Shaping an antibody against a DUF6314 protein from Labrys

The target is a DUF6314 family protein from Labrys, possibly a single domain of it: MWLRHAMLPALDGRWSLDRSVDDIASGKPMAAMQGTATFTLGTAGEAIYAEHATLALEGGPAMPATRHYFYRQEEDGLAIFFDEACSQLFHRLILEEGESGLVGADLHLCAPDRYDSRYEFRSDGSFAVVHVVEGPRKSYVSRTSYLR

The starting binder is an antibody Fv: VH: EVQLQESGPSLVKPSQTLSLTCSVTGDSITSGDLSWIRKFPGNKLEYMGYIDFEGFALYHPSLKSRISITRDTSKNQYYLQLNSVTTEDTATYYCARDEMDYWGQGTSVTVSS VL: DIVLTQSPATLSVTPGDSVSLSCRASQSVGTNLHWYQQKSHESPRLLIKYASTLMSGIPSRFSGSGSGTDFTLSINSVETEDFGMYFCQQSNSFAYTFGGGTKLEIK

A model of the two together, with the target as the first chain:
Amino acid sequence: MWLRHAMLPALDGRWSLDRSVDDIASGKPMAAMQGTATFTLGTAGEAIYAEHATLALEGGPAMPATRHYFYRQEEDGLAIFFDEACSQLFHRLILEEGESGLVGADLHLCAPDRYDSRYEFRSDGSFAVVHVVEGPRKSYVSRTSYLR
Amino acid sequence: EVQLQESGPSLVKPSQTLSLTCSVTGDSITSGDLSWIRKFPGNKLEYMGYIDFEGFALYHPSLKSRISITRDTSKNQYYLQLNSVTTEDTATYYCARDEMDYWGQGTSVTVSS
Amino acid sequence: DIVLTQSPATLSVTPGDSVSLSCRASQSVGTNLHWYQQKSHESPRLLIKYASTLMSGIPSRFSGSGSGTDFTLSINSVETEDFGMYFCQQSNSFAYTFGGGTKLEIK
Repeated sequence: MWLRHAMLPALDGRWSLDRSVDDIASGKPMAAMQGTATFTLGTAGEAIYAEHATLALEGGPAMPATRHYFYRQEEDGLAIFFDEACSQLFHRLILEEGESGLVGADLHLCAPDRYDSRYEFRSDGSFAVVHVVEGPRKSYVSRTSYLR
Repeated sequence: EVQLQESGPSLVKPSQTLSLTCSVTGDSITSGDLSWIRKFPGNKLEYMGYIDFEGFALYHPSLKSRISITRDTSKNQYYLQLNSVTTEDTATYYCARDEMDYWGQGTSVTVSS
Repeated sequence: DIVLTQSPATLSVTPGDSVSLSCRASQSVGTNLHWYQQKSHESPRLLIKYASTLMSGIPSRFSGSGSGTDFTLSINSVETEDFGMYFCQQSNSFAYTFGGGTKLEIK
């Protein structure tokens, strides 16, 4: 069960992740990734998100990949930052009830690119993130599913 | 103008971890990508991996899980960590911005007992 | 991995000569092929991106051509500052790779 004011304790720990990246214009797959994500709780309503994954491209070798974010608990949702000092905001999510869990969305502008993102925290305990990324040199959809 | 400067130890013992810093001036690191490249003795260049503006990092498969590329946007710095080094990791290490238009001057690292 | 084979390994010329350096890819890289120059004790410098686009500040005597698997860097009327190593690099497929280099040296 997800509580919008207490998301980080429910996120804490290790998650299996599965990610697909598809080109928007053609609909063709660009990448597939599998791995783990770990939320590590801090002492002041924050958590470090770390992912360690393998990227698989058509006909190519498996390639290691990593990513880090810094989450902060807010009264009605989450704030997600690029840096540990939480000074460079990626997304601020207000979490609201949807059909089968909590949903949040936000737009991040990293000129000239746009990041339209949707987070779904599902009633079965899983969660998913969709990023729609569009810019002069970027046009893709990234879909990630997280399971325990 | 964007300037890049690598720093770190020049000598590392086998089995230890090599840690390097790339300091960026003249631009914010949230506006571009950074690559790490190394040049072995004998003039062979190897692309090690990159970290994009979002913080996503992708690595050369030969380096497996030994490599980590990270950043601190508040310090405008990127970091390379290479675990369990051997003498075969002896090289000059470079950071390079975006489509490798801008390169640091390089830092020479010797792995030796 | 995509292997880039550069030839010749060494090219000895007199200033004023015109030269061509070859880079061949083990599979198509489209136009995602880039050329770098590295002089002794310096960092690599990007000369040509995407096979044929000359970078700002690079002399017009440099040019690039090719697509797919066969690429050429041409230098019209080599000058003394042009001696050094030349590398090709592909960005079509990760992991990106470099060629073994061509040494351009004075005869």

Binder residues are marked HC for the heavy chain or LC for the light chain, and unmarked residues belong to the target. Numbering runs sequentially along each chain, without an antibody scheme. Every structure and every change in binding here is computed, and none is measured.

The site centers on a target strand running from Met63 to His68. HC Ala57 and HC Tyr59, in CDR-H2, pair with its backbone at Thr66 and Pro64. Nearby, Met33, Leu55, Met63 and Ala65 offer a hydrophobic surface, while Arg67, Asp113, Tyr115 and Lys138 form a more polar region.

Round 1 swaps HC Tyr59 to Asp. Besides its backbone bond, the tyrosine lies against Pro64, Ala65 and Thr66 and hydrogen bonds to Thr66. The result is a large predicted loss, and the starting design stays. No reliable bound structure emerges, but a short, charged side chain probably cannot cover the strand as the ring does.

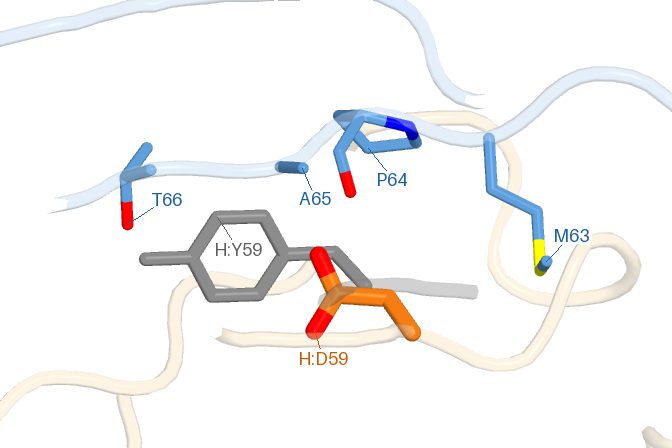
HC Tyr59 to Asp beside Met63 through Thr66, with the old side chain gray, the new one orange and target residues blue. Only one of the repeated predictions is pictured each time, with dashes for its possible hydrogen bonds; a bond that most other predictions lack is treated as absent in the text.

Round 2 changes HC Phe53, which rests against Cys110 and Tyr115, to Tyr. This scores above the starting design and is kept. The tyrosine contacts Cys110, Asp113 and Lys138 and hydrogen bonds to Asp113, Tyr115 and Lys138, so a hydroxyl seems to suit this polar corner. Elsewhere, HC Thr30 meets Gln88, HC Thr73 meets Asp83 and HC Glu99 forms a salt bridge with Arg137, while HC Glu54 loses its hydrogen bond to Tyr69.

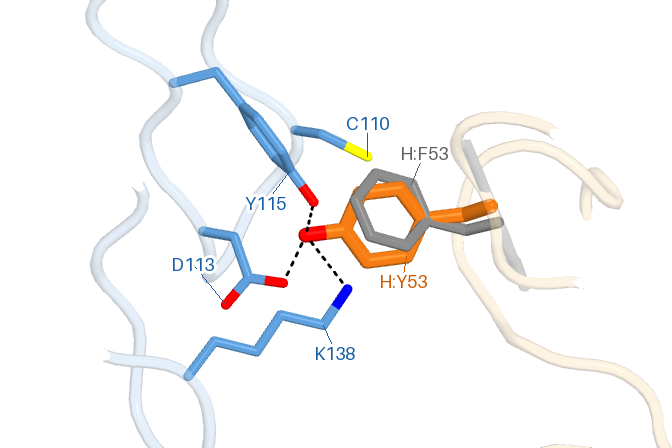
HC Phe53 to Tyr among Cys110, Asp113, Tyr115 and Lys138.

Round 3 combines HC Gly55 to Trp with HC Tyr59 to Leu. The glycine only grazes Thr66, Arg67 and His68, and the tyrosine covers Pro64 through Thr66. The pair scores far below the best design so far and is dropped, with no dependable placement on the target. Tryptophan may crowd the loop, or leucine may be a poor substitute for the ring, but the effects cannot be separated.

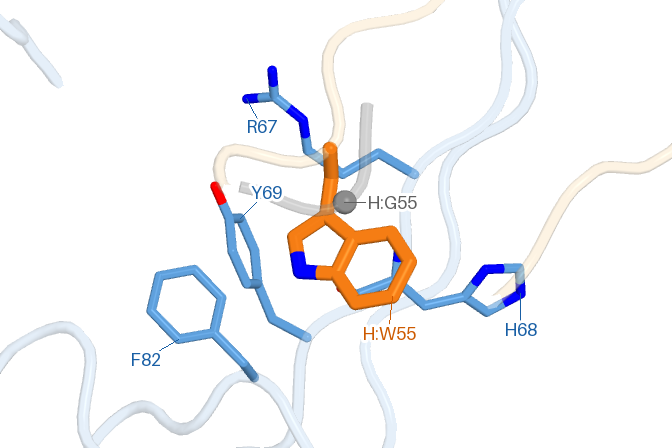
HC Gly55 to Trp, laid onto the earlier design's pose, near Arg67, His68, Tyr69 and Phe82.

Round 4 tries HC Tyr53 to Trp and HC Phe56 to Trp. The tyrosine bonds into the polar corner, while the phenylalanine sits against Met33, Ala65 and Arg67. This variant underperforms badly in silico and is set aside. Its binding geometry is uncertain, though either larger ring might fit poorly, and the hydroxyl is gone.

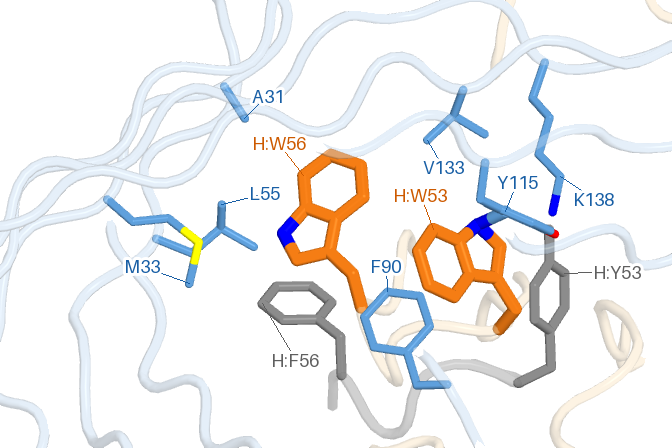
HC Tyr53 to Trp and HC Phe56 to Trp, with surroundings that include Met33, Leu55, Tyr115 and Lys138.

Round 5 moves to CDR-L3 with LC Asn92 to Gly and LC Ala95 to Pro. The asparagine has no lasting contact with the target, and the alanine just brushes Met63. Together they bring a predicted gain, and both carry forward. Their own contacts hardly change, although HC Leu58 now leans on Met63 and HC Glu54 comes near the like-charged Asp113. The contacts do not clearly explain the gain; a change in loop shape is one possibility.

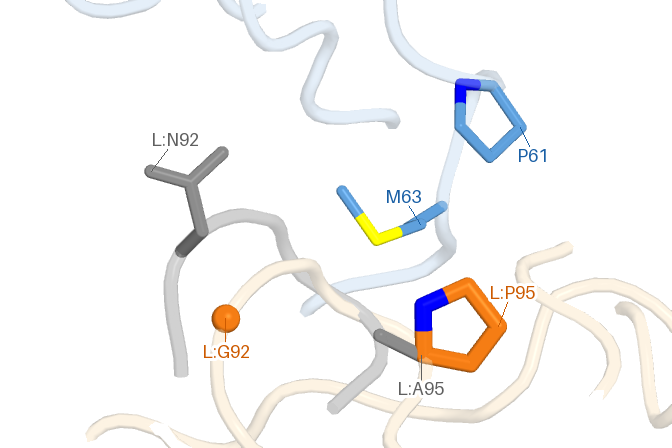
LC Asn92 to Gly and LC Ala95 to Pro, shown with Pro61 and Met63.

Round 6 swaps LC Phe94, which touches Met63, to Lys. It outperforms the best design so far in silico and takes its place. The lysine reaches both Leu57 and Met63, plausibly using its long hydrocarbon stem while its charge stays in water. HC Phe56 also regains Leu55 and LC Pro95 settles against Pro61, while HC Thr30 leaves Gln88.

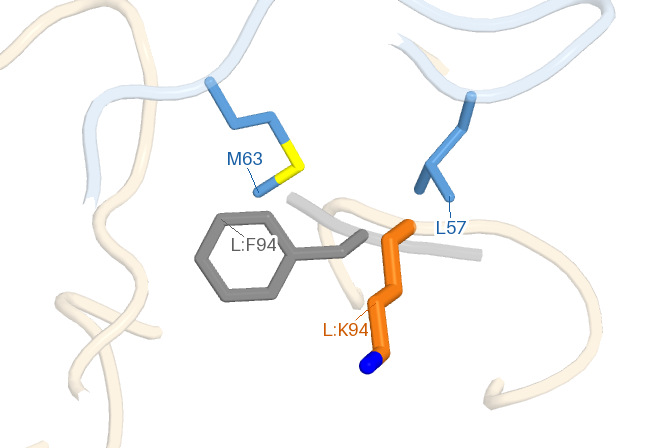
LC Phe94 to Lys next to Leu57 and Met63.

Round 7 changes HC Phe56 to Asn, replacing a ring nestled among Met33, Leu55, Ala65 and Arg67. The predicted loss is large, so the phenylalanine stays. Asparagine makes only a hydrogen bond to Arg67, which apparently cannot repay the lost hydrophobic packing.

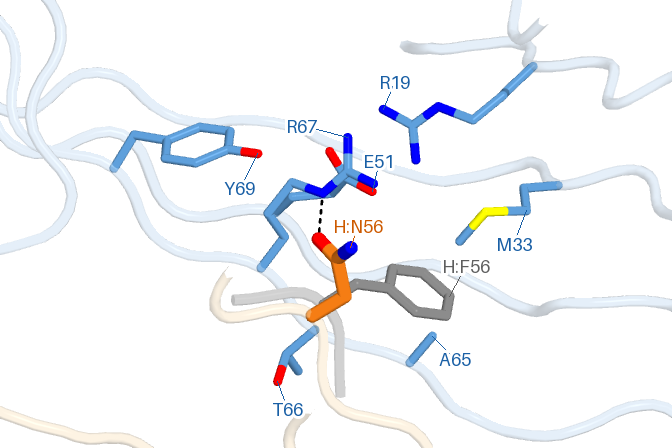
HC Phe56 to Asn, with neighbors including Met33, Ala65 and Arg67.

In round 8 the swap is HC Tyr59 to Arg, at the ring lying along Pro64, Ala65 and Thr66. It scores far below the best design so far and is discarded. The complex cannot be modelled with confidence; a flexible, charged chain likely matches this uncharged stretch less well than a flat ring.

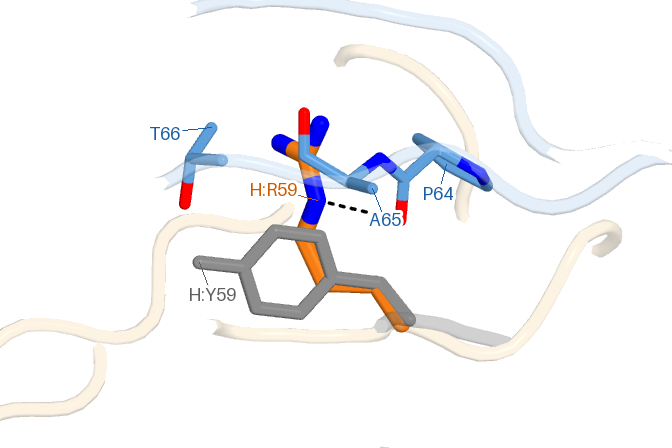
HC Tyr59 to Arg beside Pro64, Ala65 and Thr66.

Round 9 takes HC Tyr59 to Trp, exchanging the phenol on that same stretch for an indole. This brings a large predicted loss and is not kept. With no trustworthy structure the cause is unclear, but being aromatic seems insufficient here, and size or shape may matter too.

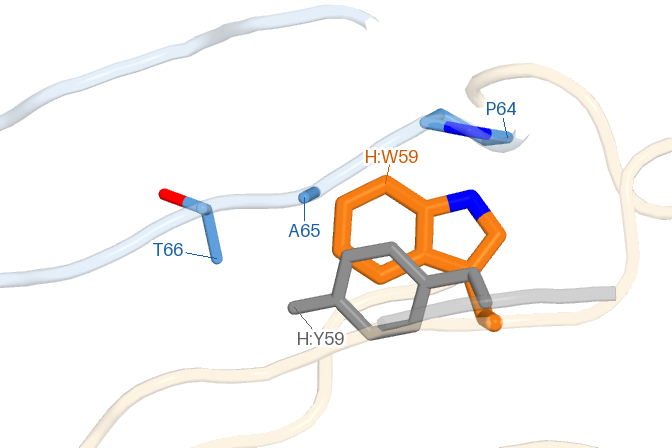
HC Tyr59 to Trp along Pro64, Ala65 and Thr66.

Round 10 swaps HC Phe56 to Tyr, adding a hydroxyl to the ring that touches Met33, Leu55, Ala65 and Arg67. The variant underperforms in silico and is left behind. Tyrosine holds the other contacts but loses Leu55, suggesting that a polar tip is unwelcome on this hydrophobic patch.

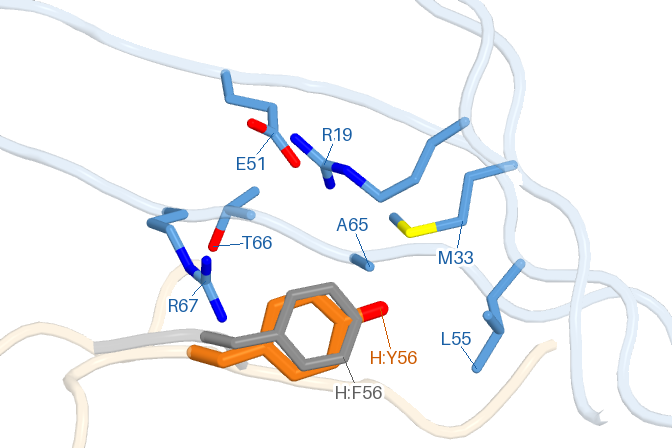
HC Phe56 to Tyr amid residues including Met33, Leu55, Ala65 and Arg67.

Round 11 pairs HC Ala57 to Tyr with HC Tyr59 to Asp. The old residues make the backbone bonds to Thr66 and Pro64, and the tyrosine also covers the strand. A large predicted loss follows, with no convincing bound arrangement, and neither swap survives. The aspartate fared very poorly alone in round 1, so it could account for this without any harm from HC Tyr57.

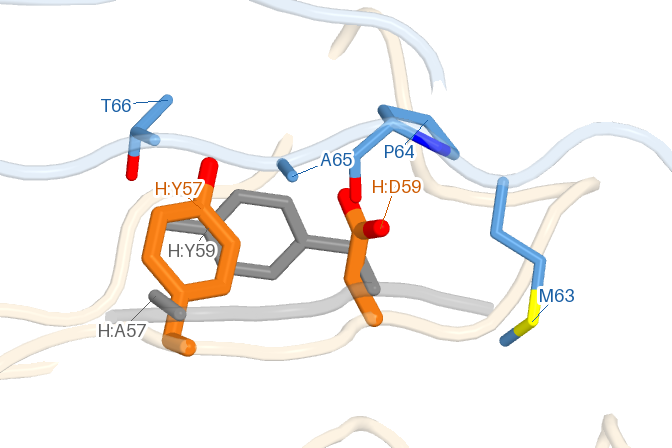
HC Ala57 to Tyr and HC Tyr59 to Asp, laid onto the earlier design's pose, beside Met63 through Thr66.

Round 12 changes HC Glu99 to Trp in CDR-H3, where the glutamate forms a salt bridge with Arg137. This scores below the best design so far, and the glutamate remains. The tryptophan finds no stable contact, so the swap probably gives up a charge pair for nothing in return.

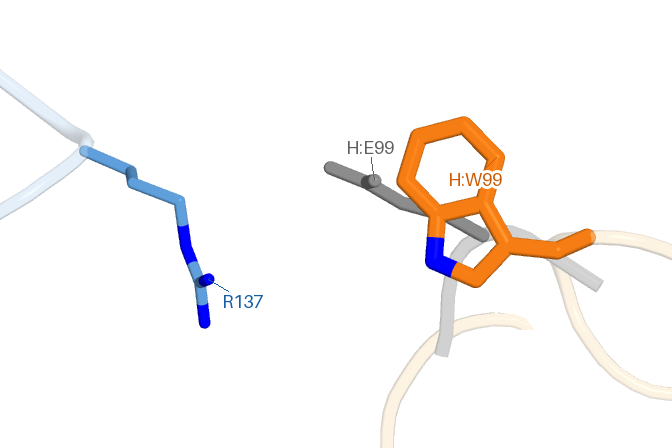
HC Glu99 to Trp, shown with Arg137.

Round 13 swaps HC Glu54 to Asp. The glutamate began with a salt bridge to Arg67, but by now it only rests against Tyr115. The outcome is a predicted gain, and the swap is kept. Aspartate makes a salt bridge and a backbone hydrogen bond with Arg67, touches Phe82 and hydrogen bonds to Tyr115. The shorter side chain appears to position the same charge more usefully.

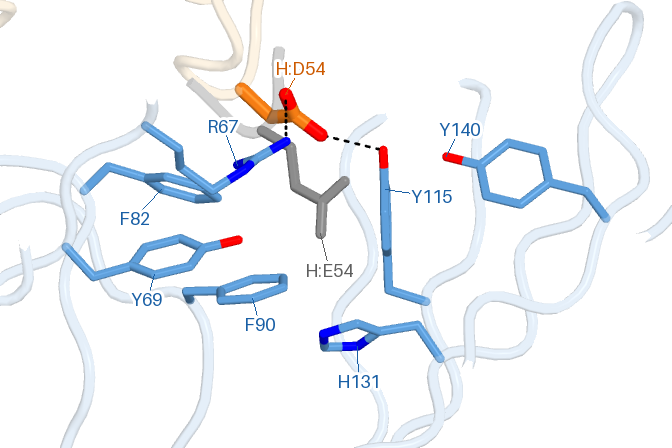
HC Glu54 to Asp, with neighbors including Arg67, Phe82 and Tyr115.

Round 14 combines HC Phe56 to Leu with HC Tyr59 to Phe. The first old ring contacts Met33, Leu55, Ala65 and Arg67, and the second spans Pro64 through Thr66. The pair scores far below the best design so far and is dropped. Leucine reaches only Arg67. The new phenylalanine keeps the backbone bond to Pro64 but loses Ala65 and the hydrogen bond to Thr66. HC Asp54 also loses Phe82 and its backbone bond to Arg67. Either swap, or both, could be responsible.

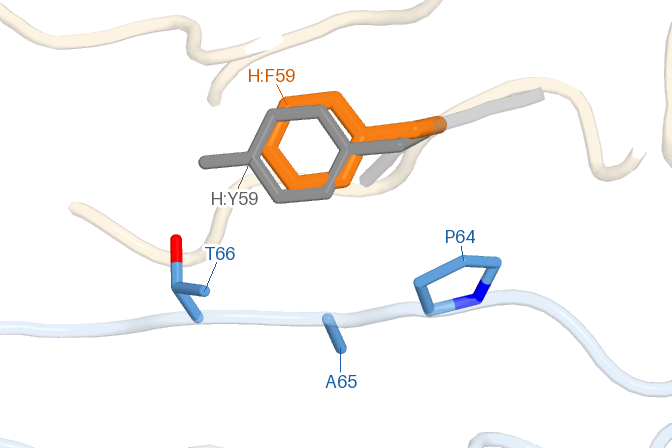
HC Tyr59 to Phe beside Pro64, Ala65 and Thr66.

The best design overall comes from round 13 and carries HC Tyr53, HC Asp54, LC Gly92, LC Lys94 and LC Pro95. It scores far above the start, with a confidently predicted interface: VH: EVQLQESGPSLVKPSQTLSLTCSVTGDSITSGDLSWIRKFPGNKLEYMGYIDYDGFALYHPSLKSRISITRDTSKNQYYLQLNSVTTEDTATYYCARDEMDYWGQGTSVTVSS VL: DIVLTQSPATLSVTPGDSVSLSCRASQSVGTNLHWYQQKSHESPRLLIKYASTLMSGIPSRFSGSGSGTDFTLSINSVETEDFGMYFCQQSGSKPYTFGGGTKLEIK

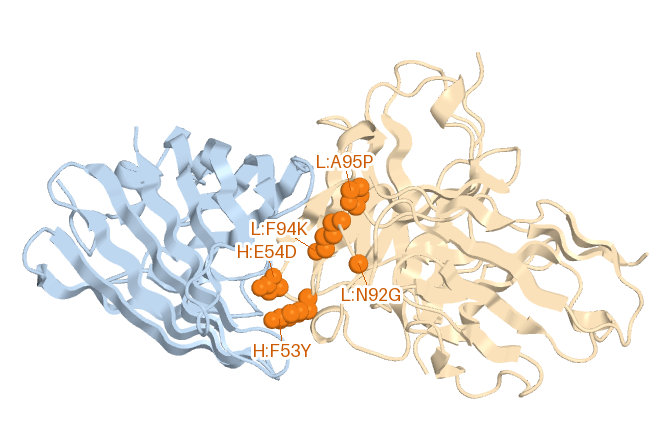
The final complex, with the target pale blue, the binder pale orange and side chains that differ from the start as orange spheres.

The predictions favor an interface carried by CDR-H2, with HC Ala57 and HC Tyr59 paired to the target strand and HC Phe56 and HC Leu58 covering the hydrophobic surface. On the polar side, they prefer a hydroxyl-bearing ring at HC 53, toward Asp113 and Lys138, and a short acid at HC 54, toward Arg67. Around Met63, HC Pro61 and the long side chain of LC Lys94 add packing, and LC Gly92 and LC Pro95 are favored as a pair.

They disfavor polar replacements for HC Phe56, trading the acid at HC 99 for tryptophan, and every tested variant that gives up HC Tyr59. Extra bulk in CDR-H2 also looks risky, although several of those swaps appear only in combination.